# Fitting a nanobody to an Enterobacteriaceae lysozyme

The target is a lysozyme from Enterobacteriaceae, or possibly one domain of it. The site combines helices bearing aromatic side chains with a short stretch of strand and several loops.

Target sequence: MPLRSTHFTPACVAFIQQWQGLSLEKYQDKNGVWVIGYGHEITADETFDTPITAMQAESLLLADLKRCEALIHEKRPQLKDRFQQEALIAWIFSVGITRFSTTEIWPGAISQPEMF

Starting nanobody (VHH): EVQLVESGGGLVQPGGSLRLSCAASGRTFNINVMAWYRQAPGKGRELVAGIFSNGLTLYADSVKGRFTISRDNAKNTLYLQMNSLRPEDTAVYYCVAIQAVRVDGSTQHNEHYEYWGQGTLVTVSS

The two are predicted to dock like this:
């Protein structure tokens, strides 16, 4: 079964949303990175000249979570426990997907999440 | 505005134990993640263990079953209990914290600030 948005538990999504906060308008963070929604880093091929809706912000978050999930499946194909996958997604999202993909997971591995 | 100070490093024989501490001071509210990273000579930094504000923990495979991360929110202190130490655990251990700070204005987003301690050396040698 390919991974889809229906695989994310509401508790995992809510934790990430609470921690990121919400902006319906783009802003530059302290590092000059353009951001919108629940921490979505705006790419060079995206345009957000007007405010988005909460529903659009959720869609951007879902896409970012799917991207993290895909990275986990590529780099840790033997990690099958869904709770462990969601914990690692929350970790990746909290430390940044770019930093994670270059440094974090590959020298070490996530061994055991305890809860969500 | 958060300062992290590690302690507890030292020289220990293989099979021994150490307990690292990281005291957080300053404005220590809303710290989502605390973690231990390590850097062995000639190598890059690697995640050892992490703990979320909700108590979720993560461990590198190389330390699973030997190391335990915990935090005492009343003392603003992070711990790493290291048992069954091996020579390959020799490294400088760094404490890391990630803090969310709400930004004023028409948005309700958080900025995230990452803080690092100065490190504490652990040497495992016979």
């Amino acid at each position: 079964m390919p991974l889809r948005s229906t695989h994310f538990t509401p508790a995992c999504v809510a934790f990430i949303q609470q921690w990121q906060g919400l902006s319906l308008e783009k802003y530059q963070d302290k590092n000059g990175v353009w951001v919108i929604g629940y921490g979505h880093e705006i790419t060079a091929d995206e345009t957000f000249d007007t405010p988005i809706t909460a529903m659009q912000a959720e869609s951007l978050l879902l896409a970012d979570l799917k991207r993290c999930e895909a990275l986990i499946h590529e780099k840790r194909p033997q990690l099958k426990d869904r709770f462990q996958q969601e914990a690692l997604i929350a970790w990746i999202f909290s430390v940044g997907i770019t930093r994670f993909s270059t440094t974090e997971i590959w020298p070490g591995a996530i061994s055991q999440p305890e809860m969500f | 505005e958060v300062q992290l100070v590690e302690s507890g490093g030292g020289l220990v024989q293989p099979g021994g134990s150490l307990r690292l501490s990281c005291a957080a001071s300053g404005r220590t509210f809303n710290i989502n993640v605390m973690a231990w990273y390590r850097q062995a000579p000639g190598k890059g930094r690697e995640l050892v263990a992490g703990i979320f504000s909700n108590g979720l923990t993560l461990y590198a495979d190389s330390v699973k079953g030997r190391f335990t991360i915990s935090r005492d929110n009343a003392k603003n202190t992070l711990y790493l209990q290291m048992n069954s130490l091996r020579p390959e655990d020799t490294a400088v251990y760094y404490c890391v914290a990630i803090q969310a700070v709400r930004v004023d204005g028409s948005t309700q987003h958080n900025e995230h600030y990452e803080y690092w301690g100065q490190g504490t050396l652990v040497t495992v040698s016979s």

Numbering is sequential along each chain rather than by an antibody scheme. All structures and binding effects are computed by a model, not measured. Mutations are always in the binder, and each variant is compared with its parent, the best design so far.

## Variant 1

Q: What do G50N and F52D in CDR2 do alongside E114M in CDR3?

A: The variant scores far below the parent and has no reliable pose. In the parent, binder Phe52 rests against target Phe15, Ala90 and Trp91, with binder Gly50 just reaching that tryptophan. Binder Glu114 forms a salt bridge with target Arg99. Putting charge into a hydrophobic patch and removing an ion pair could both contribute.

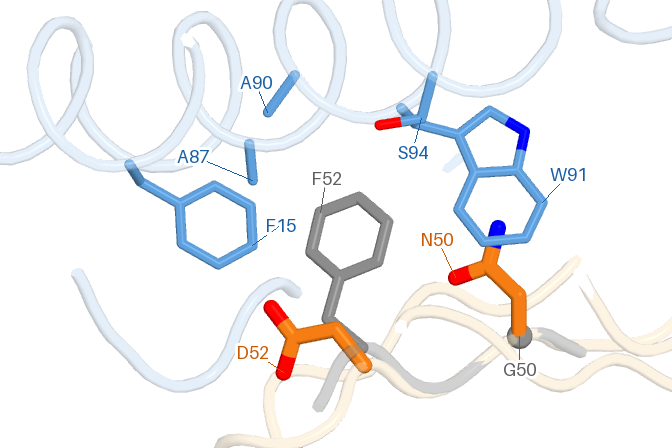
F52D and G50N overlaid on the parent's pose near target Phe15, Ala90 and Trp91, with old side chains gray, new ones orange and target residues blue. Only one of the repeated predictions is pictured each time, with dashes for its possible hydrogen bonds; the text follows the consensus of the predictions, so the two can differ.

## Variant 2

Q: How does V33I in CDR1 fare with T57N in CDR2 and A100F in CDR3?

A: It scores about level with the parent, which stays. Binder positions 33 and 100 still meet target Trp91 and Trp19, respectively, suggesting room for larger hydrophobic groups. Binder position 57 remains peripheral, while His109 loses its backbone hydrogen bond to target Leu22.

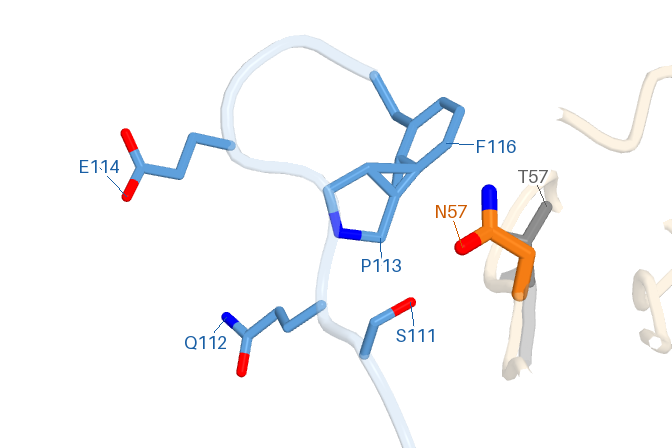
T57N near target Ser111 and Gln112.

## Variant 3

Q: What follows from N32D in CDR1 plus S106M and N110S in CDR3?

A: Predicted binding is essentially unchanged, and the parent is retained. Binder position 32 still touches target Trp19, and neither residue at 106 makes lasting contact. Binder Ser110 keeps the backbone bond to target Gln20 but loses asparagine's packing there and its hydrogen bond to the target Trp19 backbone. Those interactions seem dispensable in this setting.

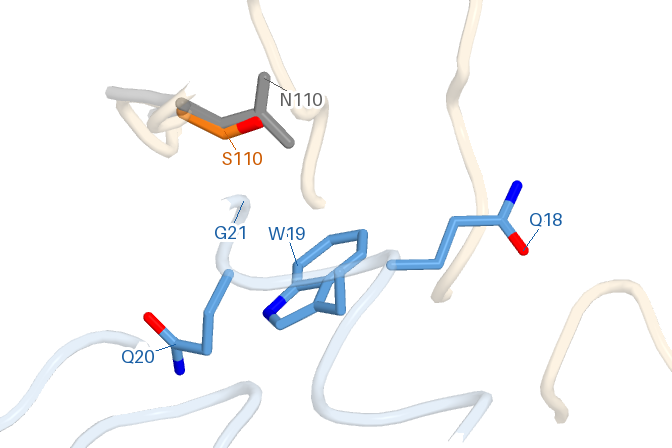
N110S beside target Trp19 and Gln20.

## Variant 4

Q: What happens when CDR3 takes H109A, N110L and H112L?

A: The set is predicted to diminish binding sharply, and no dependable pose emerges. The original residues hydrogen-bond with target Trp19, Gln20, Leu22 and Lys30. Alanine and leucine side chains cannot form such bonds and may also disturb the backbone pairing, though no single mutation can be blamed.

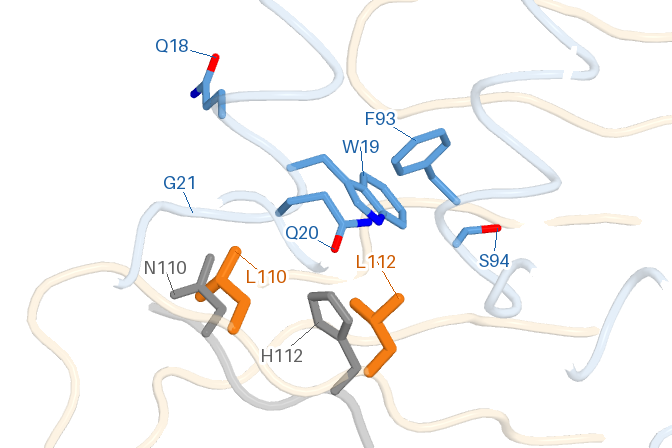
N110L and H112L near target Trp19, Gln20 and Phe93.

## Variant 5

Q: Where do N32T and V33E in CDR1, with N110S in CDR3, leave the design?

A: It scores far below the parent, with its placement uncertain. Variant 3 tolerates N110S and a different change at 32, so suspicion falls on V33E, which puts a carboxylate where the binder's valine lies against target Trp91.

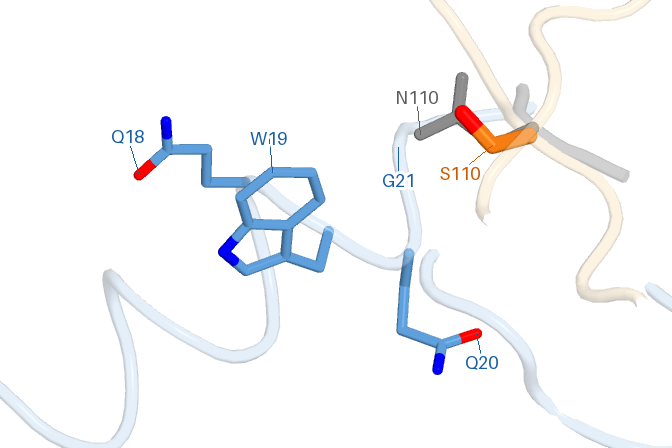
N110S with target Gln18 through Gly21.

## Variant 6

Q: What is the effect of N32W in CDR1 with Q108S and H109R in CDR3?

A: The variant scores above the parent and replaces it. Binder Ser108 keeps its backbone pairing with target Leu22 and adds a hydrogen bond to that backbone, plausibly through its hydroxyl. Binder Arg109 lies against target Ser23 and Tyr27 as histidine does, but lacks the Leu22 bond in this model.

Binder Trp32 has no stable contact, whereas asparagine touches target Trp19. Elsewhere, binder Ile98 gains target Val95. The added hydrogen bond may help, but its effect is not isolated.

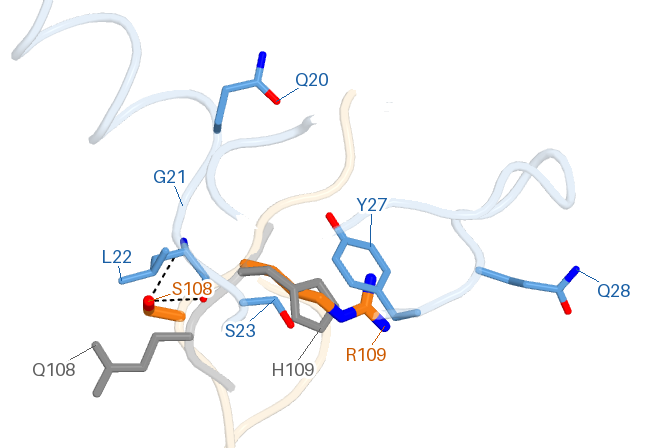
H109R and Q108S beside target Leu22, Ser23 and Tyr27.

## Variant 7

Q: What does L58I in CDR2 do alone?

A: It is predicted to boost binding and is carried forward. In the parent, binder Leu58 contacts target Ala87, Leu88 and Trp91; isoleucine contacts target Trp91 and Ile110. Binder Leu56 also loses target Ala87. Since size and hydrophobicity hardly change, branching nearer the backbone probably suits this surface.

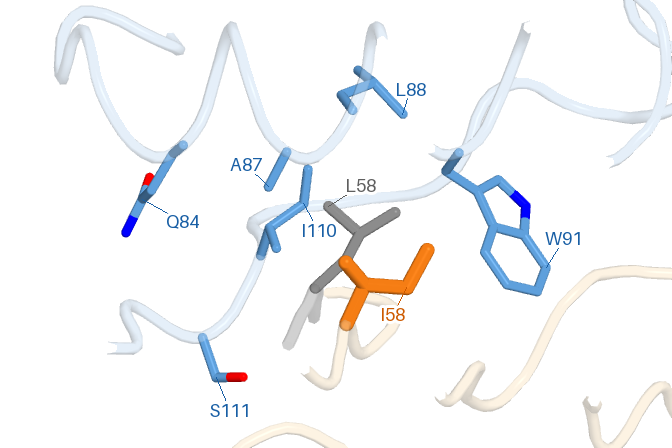
L58I among target Ala87, Leu88, Trp91 and Ile110.

## Variant 8

Q: How does the CDR3 run S108F, R109K and N110S compare?

A: It scores far below the parent. Binder Phe108 keeps the backbone pairing with target Leu22 but loses serine's extra bond, while Lys109 preserves arginine's contacts. Binder position 110 trades its bonds to target Gln18, Trp19 and Gln20 for one to Tyr27. Because variant 3 tolerates N110S, the cost may come from S108F or from changing these neighbors together.

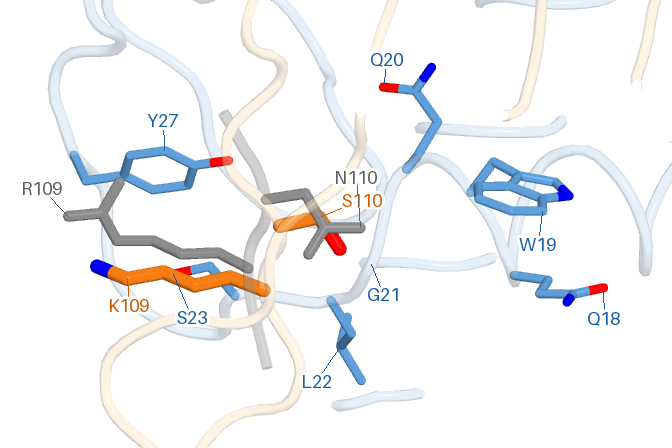
R109K and N110S near target Trp19, Gln20 and Tyr27.

## Variant 9

Q: What comes of H112E in CDR3?

A: This mutation is predicted to diminish binding. Glutamate still hydrogen-bonds with target Trp19 and Lys30, but loses histidine's bond to the Trp19 backbone and its packing against Trp19 and Gln20. Histidine offers a flat ring and can donate a hydrogen bond to a carbonyl. A carboxylate does neither, which likely explains the drop.

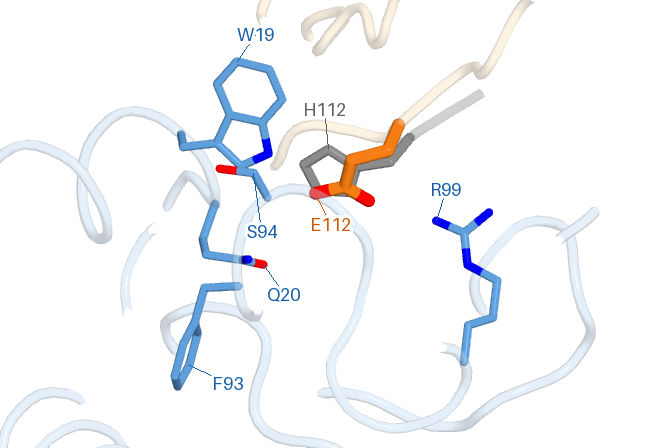
H112E near target Trp19, Gln20 and Arg99.

## Variant 10

Q: What results from I58P in CDR2 with R109M and E114Y in CDR3?

A: The variant scores far below the parent and cannot be placed with confidence. Proline may distort the binder backbone where Ile58 meets target Trp91 and Ile110, and tyrosine cannot keep the salt bridge to target Arg99. Methionine's effect beside target Ser23 and Tyr27 is unknown.

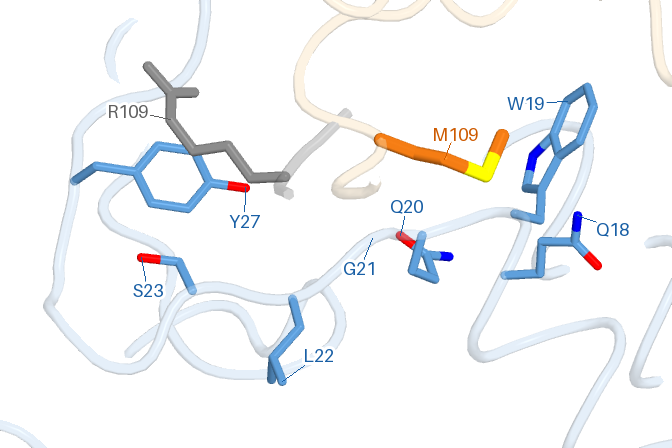
R109M overlaid on the parent's pose near target Leu22, Ser23 and Tyr27.

## Variant 11

Q: How does the design respond to R109S in CDR3?

A: It roughly ties with the parent, so arginine stays. Serine keeps the backbone bond to target Leu22 seen in the current parent. It loses packing against target Ser23 but still touches Tyr27 and hydrogen-bonds to it. A long, positive side chain appears unnecessary here.

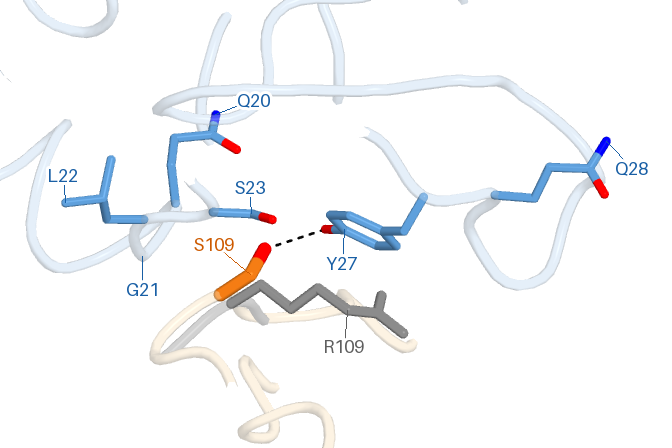
R109S beside target Leu22, Ser23 and Tyr27.

## Variant 12

Q: What is the result of Y113D in CDR3?

A: The variant scores below the parent. Tyrosine lies against target Lys30, and aspartate forms a salt bridge with it instead. An exposed ion pair may not repay the loss of a ring along lysine's hydrocarbon chain. Contacts also move elsewhere: binder Ile98 loses target Trp19 and Val95, while binder Trp32 gains target Phe15 and Trp19.

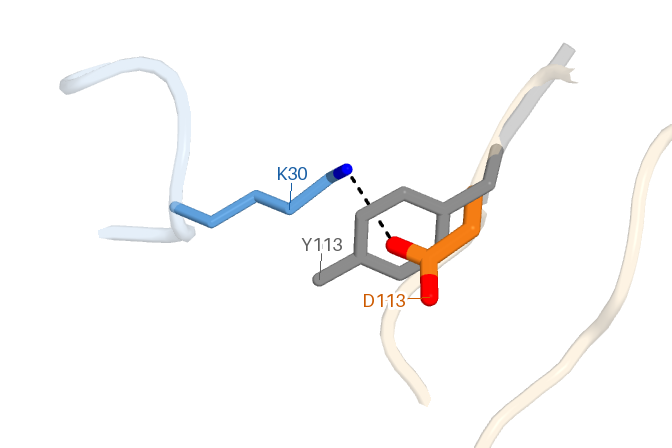
Y113D beside target Lys30.

## Variant 13

Q: What do F52G, S53G and I58T, all in CDR2, do together?

A: They are predicted to diminish binding greatly, leaving no trustworthy pose. Binder Phe52 and Ile58 both contact target Trp91 in the parent, whereas binder Ser53 only grazes target Phe15. Losing the ring and making position 58 polar probably strips hydrophobic cover, and adjacent glycines may loosen the loop.

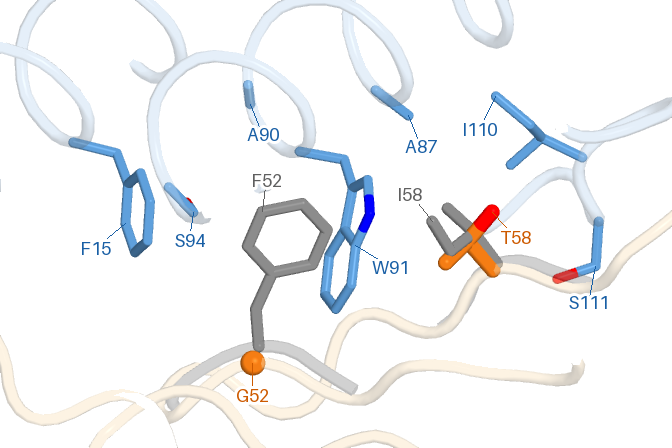
I58T and F52G overlaid on the parent's pose near target Phe15, Trp91 and Ile110.

## Variant 14

Q: How do G50I and F52L in CDR2 fare with R109K in CDR3?

A: The combination scores below the parent. Binder Ile50 now presses against target Trp91, but the pose shifts and binder positions 52 and 58 both lose that ring. Binder Lys109 lacks the backbone bond to target Leu22. Added bulk at 50 or lost aromatic surface at 52 may displace the binder.

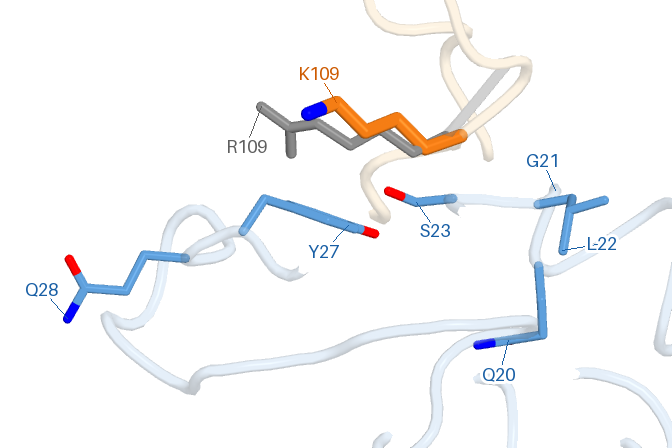
R109K near target Leu22, Ser23 and Tyr27.

## Variant 15

Q: What happens with T57K in CDR2 plus I98T and E114D in CDR3?

A: These mutations are predicted to diminish binding. The binder shifts, and its position 57 loses a backbone hydrogen bond to target Ser111. Binder Thr98 lacks isoleucine's contacts with target Trp19 and Val95. Binder Asp114 keeps the charge but loses the salt bridge to target Arg99, perhaps because it is too short.

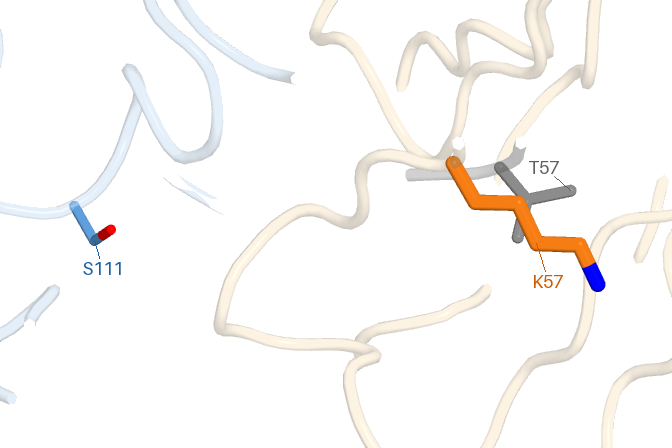
T57K beside target Ser111.

## Variant 16

Q: Where do F52I and I58L in CDR2, with E114D in CDR3, place the variant?

A: It scores far below the parent. Binder Ile52 keeps target Phe15 but loses Ala90 and Trp91. I58L reverses variant 7, exchanging target Ile110 for Leu88, and binder Asp114 again misses target Arg99. These conservative-looking changes may add up because shape and reach matter.

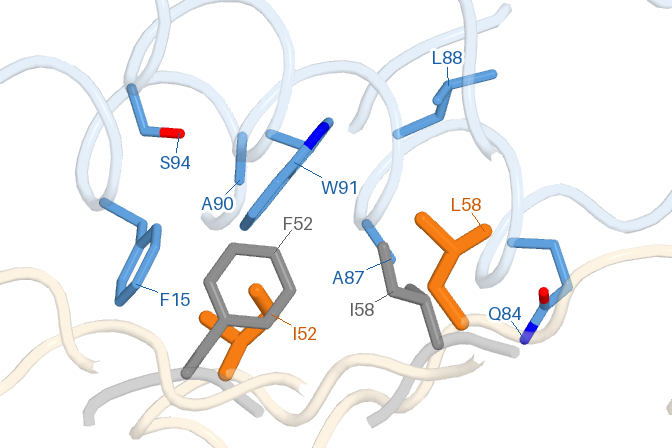
I58L and F52I among target Phe15, Leu88, Ala90 and Trp91.

## Variant 17

Q: What do F29S and A35M in CDR1 do with L56I in CDR2?

A: The variant scores above the parent and takes its place. The mutated residues' own contacts do not explain this. Binder position 29 has no lasting contact either way, Met35 only brushes target Trp91, and Ile56 gives up leucine's packing against target Pro113 and Phe116.

Elsewhere, binder Trp32 gains target Phe15, Trp19 and Gln20, while binder Val33 loses target Trp19, Trp91 and Ser94. A CDR1 rearrangement may be responsible, although Trp32 also gains contacts in several lower-scoring variants.

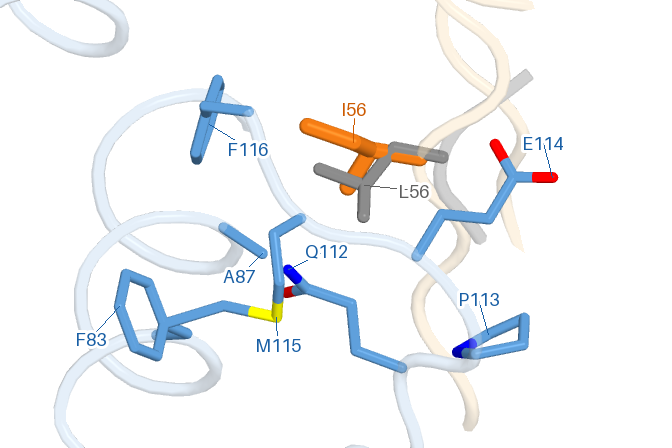
L56I near target Ala87, Pro113, Glu114 and Phe116.

## What this target wants

The best design is variant 17, which scores far above the start and carries F29S, N32W, A35M, L56I, L58I, Q108S and H109R.

Final sequence: EVQLVESGGGLVQPGGSLRLSCAASGRTSNIWVMMWYRQAPGKGRELVAGIFSNGITIYADSVKGRFTISRDNAKNTLYLQMNSLRPEDTAVYYCVAIQAVRVDGSTSRNEHYEYWGQGTLVTVSS

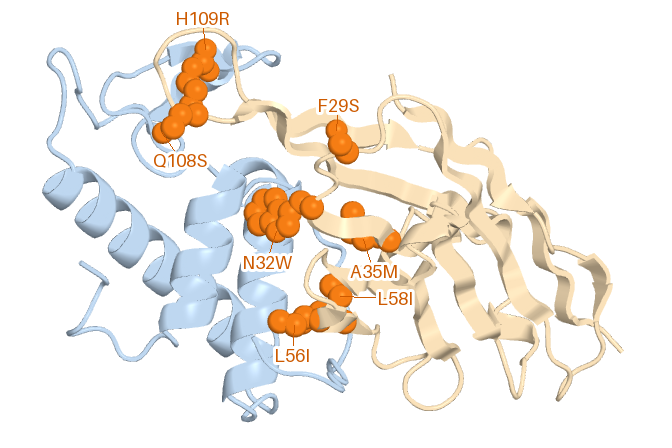
The final complex, with the target pale blue, the binder pale orange and side chains that differ from the start as orange spheres.

The predictions favor well-fitted hydrophobic cover over target Phe15 and Trp91, supplied by an aromatic ring at binder position 52, isoleucine rather than leucine at 58, and framework Leu47. Binder Trp32 ends up against target Phe15, Trp19, Gln20, Phe93 and Ser94, though its own contribution is never isolated. Framework Asp61 forms a salt bridge with target Arg76, a pairing no variant tests.

Along target Gln18 to Lys30, the predictions favor a CDR3 that hydrogen-bonds to the backbone, here through binder Ser108, Asn110 and His112. Binder position 109 accepts serine as well as arginine, while serine at 110 is tolerated in only one tested combination. Binder Tyr113 is preferred over aspartate beside target Lys30, and binder Glu114 reaches target Arg99 where aspartate variants do not.

The predictions disfavor acidic residues at binder positions 112 and 113. On the less direct evidence of combined mutations, they also disfavor charge at 33 or 52, loss of the ring at 52, proline or threonine at 58, and replacing CDR3's hydrogen-bonding side chains with hydrophobic ones.